# Nanobody contacts with a Burkholderiaceae GYD domain-containing protein

The target is a GYD domain-containing protein from Burkholderiaceae: MPEFILMTRLSPEALRSPVNAEAHEERALERIARACPGVEWKHSYAMLGQYDFLDIFSAPDLQTAMRVSALMRTLGRAHSEVWPAIPRKDFHTIIAAMS

The starting nanobody, numbered sequentially along its chain, is: EVQLVESGGGLVQPGGSLRLSCAASGFTFSYYFMHWVRQAPGKGLEWIGRISGGGDTDYAPSLKSLVTISRDNSKNTLYLQMNSLRAEDTATYYCVRTPPFGAFGFVEHWGQGTTVTVSS

Here is the predicted structure of the unmutated complex.
């Protein structure tokens, strides 16, 4: 399955009250799970920079990956971006085949 | 309702092997990272390892050669295989669910635990 990177930046309100949102976050995550079948979450990182989290997932297609991002944005707690990604070794194979 | 129910604990002789199970319900199991954590009597919590929804594992360095974490997403079940058991592996073993990605914080759901006793 193709892989994607989810970059997330939490709103100031979310950063100030992370514990108080527990039930809301659980419901939101299950909403994403139901709407985005076939997604597998692989890795999660907290970051120092413009974004707070980098998460790696696979999805069956681009439409599903875009739906993950759209649902994250509609929850009102975070700005998000989804970037398609491949392992570096696969990039070299693609470039070599172009010759 | 989120439920995590561990099983497979019991008395085992030193050098033996044991497989623990954690039955999960009330959530989309394949979406979540799952962990095993143990607590020896009178000691603090010790993280054993984790497994992603897709099966990628990470282990505490001291336990890496002794344990294997696996999951069966079709059965909503998490497993811990332990080999070459020693007296210091005597503990209550807990199954823990954490969110799959960082935007949802570090909210943890814990099972009730299953007790493993390693004794001759």
């Amino acid at each position: 399955m193709p892989e994607f990177i989810l970059m997330t930046r939490l709103s100031p309100e979310a950063l100030r009250s992370p514990v108080n949102a527990e039930a809301h976050e659980e419901r939101a995550l299950e909403r994403i799970a139901r709407a985005c079948p076939g997604v597998e979450w692989k890795h999660s990182y907290a970051m120092l920079g413009q974004y707070d989290f980098l998460d790696i997932f696979s999805a069956p297609d681009l439409q599903t990956a875009m739906r993950v991002s759209a649902l994250m944005r509609t929850l009102g707690r975070a700005h998000s971006e989804v970037w398609p990604a491949i392992p570096r070794k696969d990039f070299h194979t693609i470039i070599a085949a172009m010759s | 309702e989120v439920q995590l129910v561990e099983s497979g604990g019991g008395l085992v002789q030193p050098g033996g092997s044991l497989r623990l199970s954690c039955a999960a319900s009330g959530f989309t199991f394949s979406y979540y990272f799952m962990h095993w954590v143990r607590q020896a009597p009178g000691k603090g919590l010790e993280w054993i390892g984790r497994i992603s929804g897709g099966g990628d594992t990470d282990y505490a360095p001291s336990l890496k050669s002794l344990v294997t974490i696996s999951r069966d997403n079709s059965k909503n079940t998490l497993y811990l295989q332990m080999n070459s058991l020693r007296a210091e592996d005597t503990a209550t073993y807990y199954c823990v669910r954490t969110p799959p990605f960082g935007a949802f914080g570090f909210v943890e759901h814990w099972g009730q635990g299953t007790t493993v006793t390693v004794s001759s």

Every structure and binding outcome here is predicted from a computed model rather than measured.

## CDR3 and the neighbouring loops

The first mutant, F104->H, replaces a CDR3 ring that rests against target helix residues E25, A28, I32, M72 and L75. The predicted change in binding is a decrease, so the starting design remains the current lead. The mutant cannot be placed reliably, but histidine is plausibly too polar for this largely hydrophobic patch.

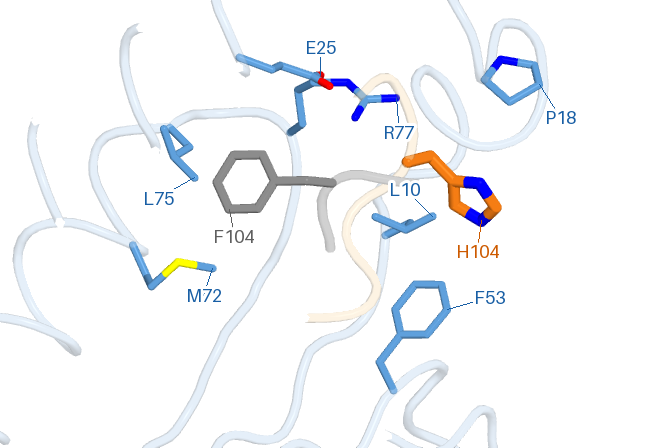
F104->H (old side chain gray, new orange) is shown with target residues including E25, M72 and L75 (blue). In every panel, a dashed line is a polar contact in that particular model; only those that persist from model to model count as bonds in the text.

T28->N/P100->D alters a CDR1 threonine that hydrogen-bonds to target E30 and touches A33, and a CDR3 proline lying against target L29 and W41. The prediction is a far worse binder. No dependable pose emerges; a carboxylate beside nonpolar side chains may be costly, although neither edit is isolated.

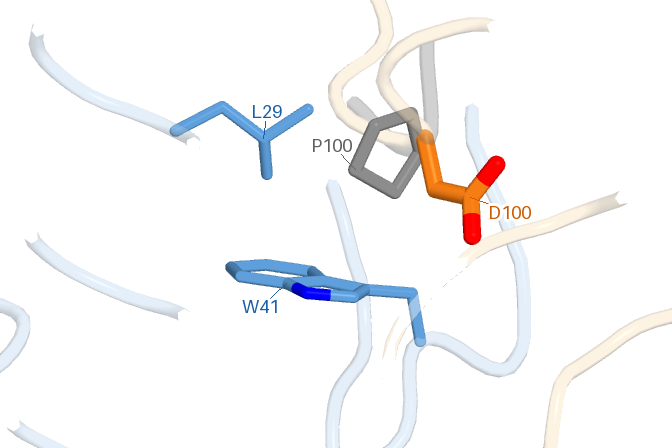
P100->D is shown with target L29 and W41.

G102->S/F104->D changes a CDR3 glycine, whose backbone hydrogen-bonds to target S44 and D55, along with the helix-facing ring. This mutant is predicted to be strongly affinity-lowering. Its placement is uncertain. Burying aspartate in the hydrophobic patch is a likely penalty, though the serine may contribute.

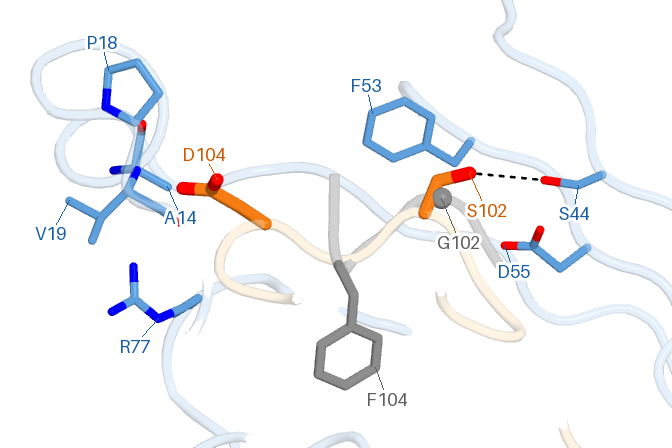
G102->S/F104->D is shown with target residues including S44, F53, D55 and R77.

S52->W enlarges a CDR2 serine that sits against target K42. What it does, in the model, is reduce binding. The geometry is unresolved, but an indole may be too bulky beside this target strand.

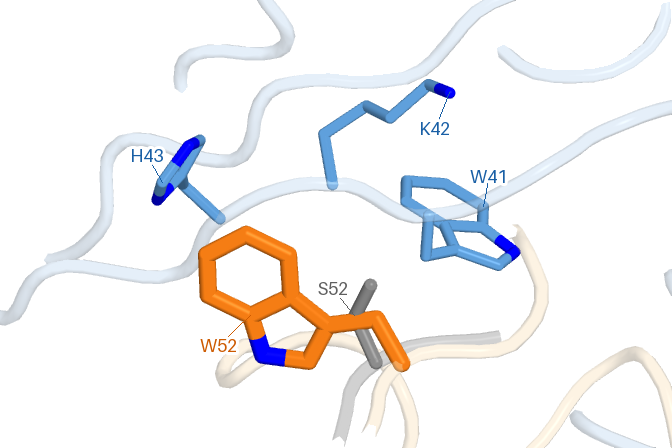
S52->W is shown with target W41, K42 and H43.

F104->Y adds a hydroxyl to the ring facing the target helices. With this edit, binding is expected to be maintained, and the current lead stands. Tyrosine keeps target A28, M72 and L75 and exchanges E25 and I32 for L29 and R77, suggesting that a six-membered aromatic ring suits the patch.

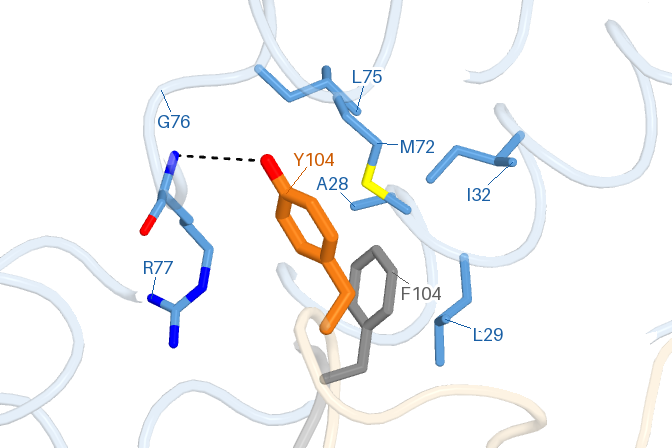
F104->Y is shown with target residues including A28, L29, M72, L75 and R77.

## CDR2 and CDR1 around target W41

G54->Y/D56->S changes two CDR2 residues that only graze the target, the first at E40 and W41, the second at K42 and H43. The computed change in binding is negligible, and neither edit is kept. Tyrosine meets target E40 and hydrogen-bonds to K42, while serine finds no steady partner. The pose shifts and binder T28 loses its contacts, perhaps offsetting the gains.

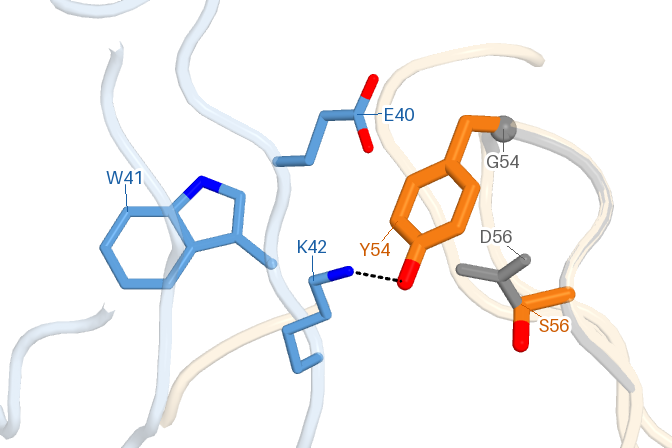
G54->Y/D56->S is shown with target E40, W41 and K42, the old binder superposed on the new pose.

Y31->W replaces a CDR1 tyrosine that contacts target A33, V39 and W41 and hydrogen-bonds to the backbone of target C36. The model indicates a better binder, which becomes the current lead. Tryptophan gives up that bond but adds target L29 and I32, so broader hydrophobic coverage is the likely benefit. Binder S52 and G54 also gain hydrogen bonds to the target W41 backbone, although binder G102 loses its bond to target D55.

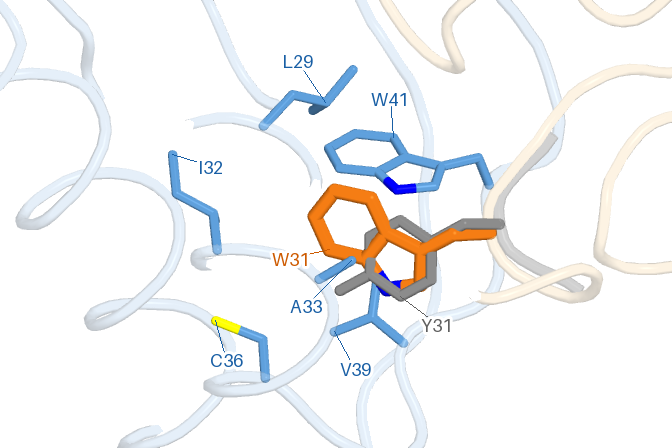
Y31->W is shown with target L29, I32, A33, C36, V39 and W41.

Y32->F removes the hydroxyl from the adjacent tyrosine, which leans on target L29 and hydrogen-bonds to E30. The mutant is modelled as affinity-lowering and is set aside. The ring still touches both residues, but the hydrogen bond disappears, as do backbone bonds from binder G53 and G54 to target W41. These polar losses probably explain the decline.

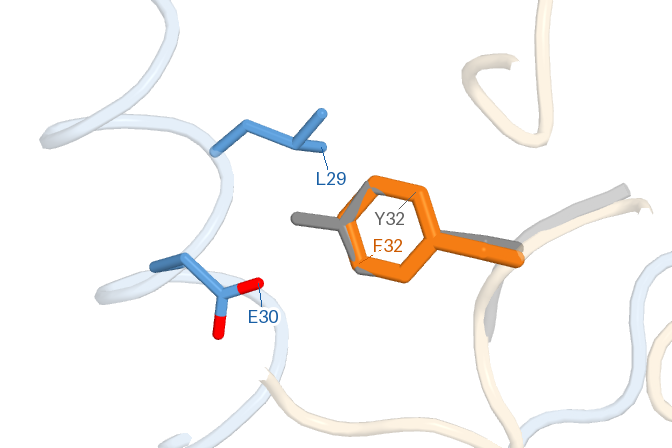
Y32->F is shown with target L29 and E30.

## CDR3 and CDR2 against the target strands

G102->I/A103->L enlarges two CDR3 residues: glycine now only brushes target S44, F53 and D55, while the alanine backbone hydrogen-bonds to target R77. What the pair does is leave predicted binding as it was, and it is not retained. Isoleucine reaches target F53, but leucine makes only glancing contacts and loses the hydrogen bond, so the effects may cancel.

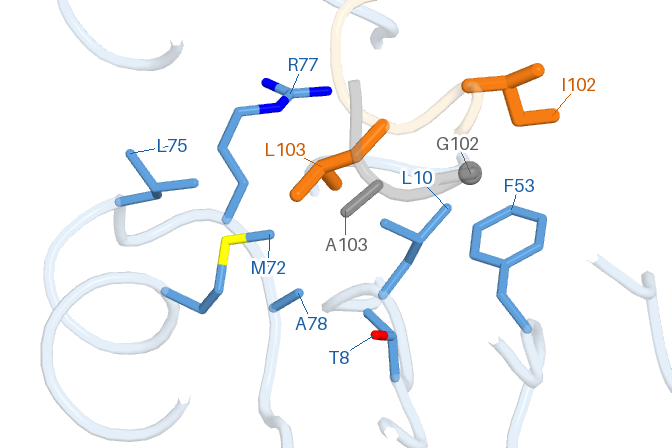
G102->I/A103->L is shown with target residues including L10, F53, L75 and R77.

F101->I replaces a CDR3 ring lodged among target L6, L29, W41, D55 and M72. With this edit, modelled binding is enhanced, and it joins Y31->W in the current lead. Isoleucine keeps all these partners except L29, and binder G102 regains its backbone bond to target D55. The smaller side chain may let the loop settle more comfortably.

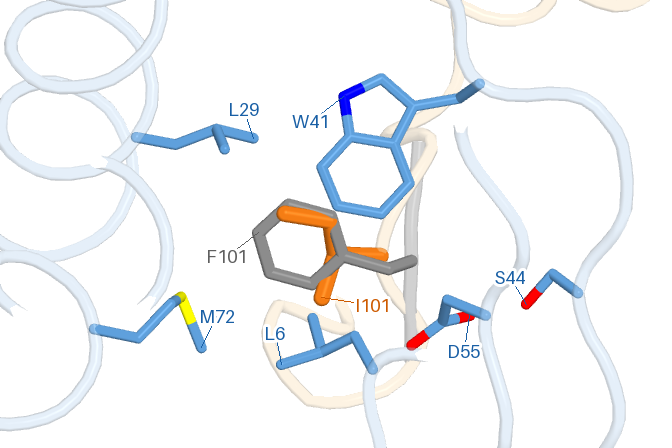
F101->I is shown with target L6, L29, W41, S44, D55 and M72.

S52->D/G53->T changes two CDR2 residues that hydrogen-bond to the target W41 backbone, the serine also touching K42. The predicted change in binding is an increase, and both edits enter the current lead. Aspartate forms a salt bridge with target K42, while threonine maintains a bond to the W41 backbone. Binder Y32 gains a hydrogen bond to target E25 as binder T28 disengages. Charge pairing is a plausible reason, but neither edit can be credited alone.

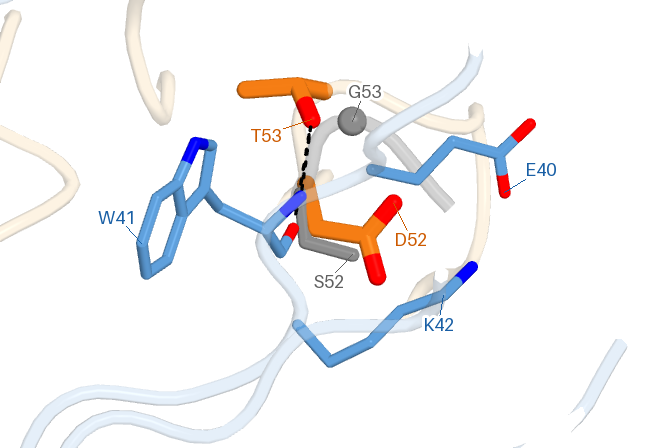
S52->D/G53->T is shown with target E40, W41 and K42.

G102->L adds a side chain to the glycine whose backbone bonds to target D55. By prediction, this is a far worse binder. Yet leucine keeps that bond, adds another to target S44, and contacts S44, Y45, A46 and F53. The contacts do not explain the result, and bulk alone is a doubtful cause, since isoleucine is tolerated alongside A103->L in an earlier background.

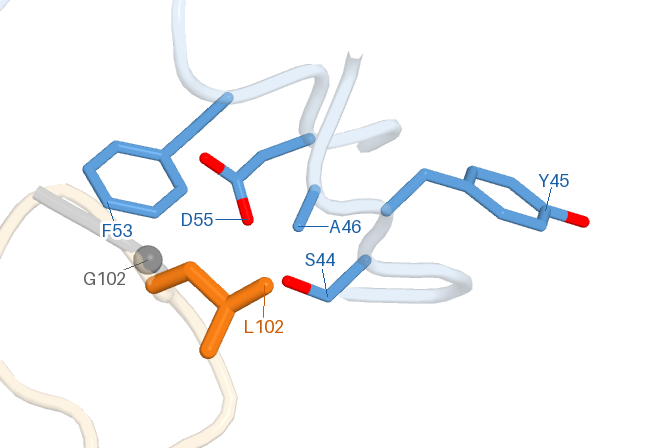
G102->L is shown with target S44, Y45, A46, F53 and D55.

## CDR1 over the target strand

F33->M replaces a CDR1 ring lying across target W41, K42 and H43. The mutant is computed to be strongly affinity-lowering. Methionine touches the same residues, so any explanation goes beyond the contacts; a flexible chain may cover the strand less well than a flat ring.

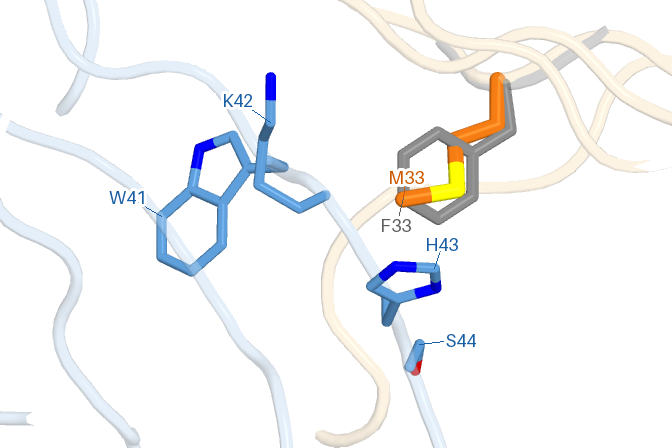
F33->M is shown with target W41, K42, H43 and S44.

F33->L exchanges the same strand-covering ring for a branched side chain. What it does is sharply reduce predicted binding. Leucine merely skims target W41, K42 and S44. Together with methionine, it suggests that aromatic shape matters here beyond hydrophobicity.

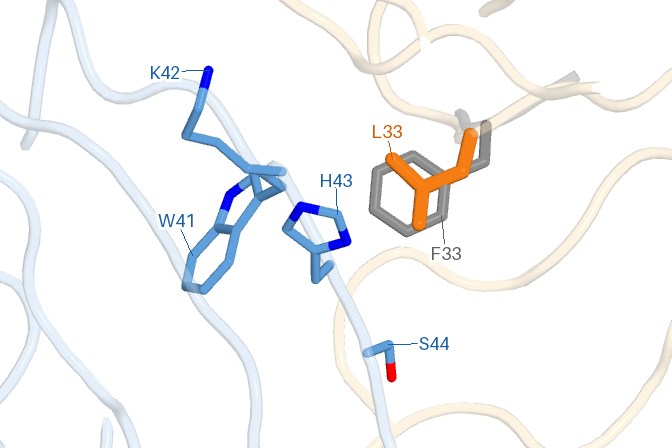
F33->L is shown with target W41, K42, H43 and S44.

## CDR3 beside target E25

F104->R puts a positive charge in place of the ring, which now contacts target E25, A28, M72 and L75. With this edit, binding is expected to be greatly reduced. No trustworthy pose is obtained. As with histidine and aspartate, the patch seems to disfavor a strongly polar group, despite the nearby glutamate.

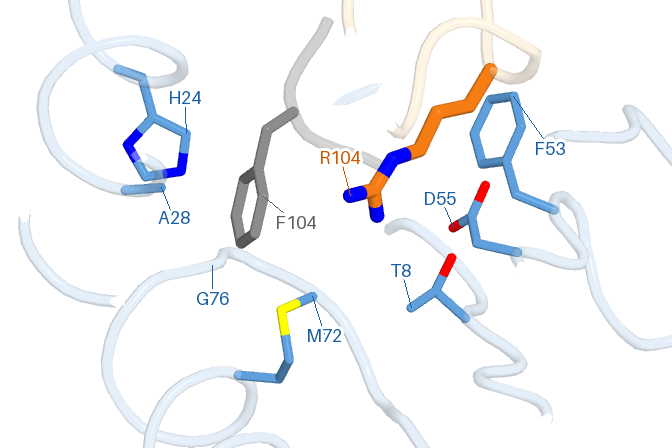
F104->R, superposed on the earlier design's pose, is shown with target residues including A28, F53, D55 and M72.

G105->K replaces a CDR3 glycine in only faint contact with target E25. The predicted change in binding is a large decrease. The new residue hydrogen-bonds to target E25 through its backbone but forms no salt bridge, and binder H109 loses its packing against target E22. These modest changes explain little; the loop may need glycine's conformational freedom.

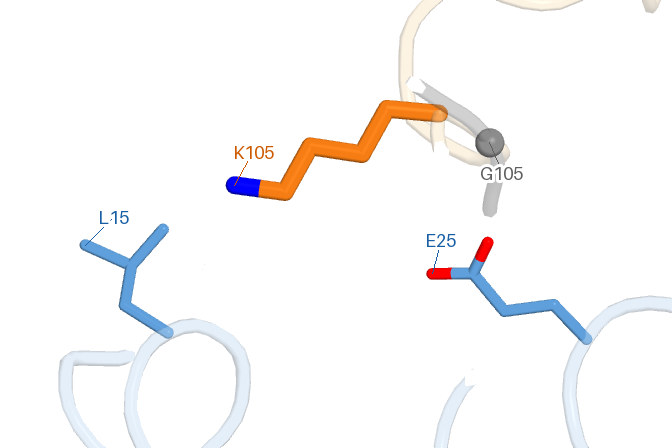
G105->K is shown with target L15 and E25.

## The interface as a whole

The best design carries Y31->W/S52->D/G53->T/F101->I and is predicted to bind far better than the start, with moderate confidence in the modelled interface.

Its sequence is: EVQLVESGGGLVQPGGSLRLSCAASGFTFSWYFMHWVRQAPGKGLEWIGRIDTGGDTDYAPSLKSLVTISRDNSKNTLYLQMNSLRAEDTATYYCVRTPPIGAFGFVEHWGQGTTVTVSS

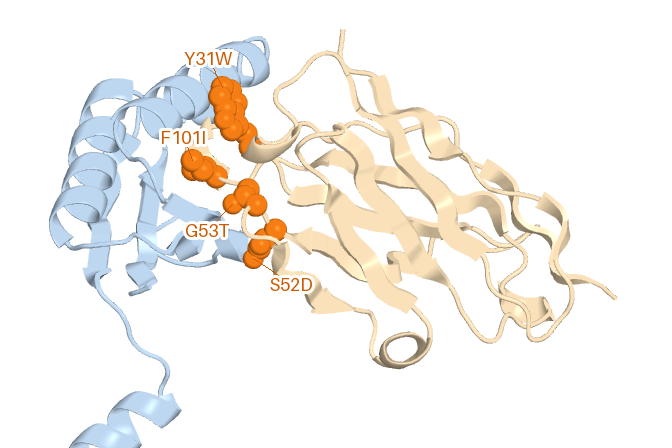
The final complex is shown with the target pale blue, the binder pale orange, and side chains differing from the start as orange spheres.

The predictions favor a hydrophobic interface built around target L29 and W41 and extending to M72 and L75. On the binder, this means tryptophan at 31, phenylalanine at 33, isoleucine at 101 beside the retained P100, and phenylalanine or tyrosine at 104. They also favor polar support from the hydroxyl of binder Y32 and from the binder pair D52 and T53, which engages target K42 and the W41 backbone.

The predictions disfavor histidine or charge at binder position 104, methionine or leucine at 33, tryptophan at 52, and the combination T28->N/P100->D. Glycine remains the safer choice at 102 and 105, where leucine and lysine respectively add contacts yet sharply lower predicted binding.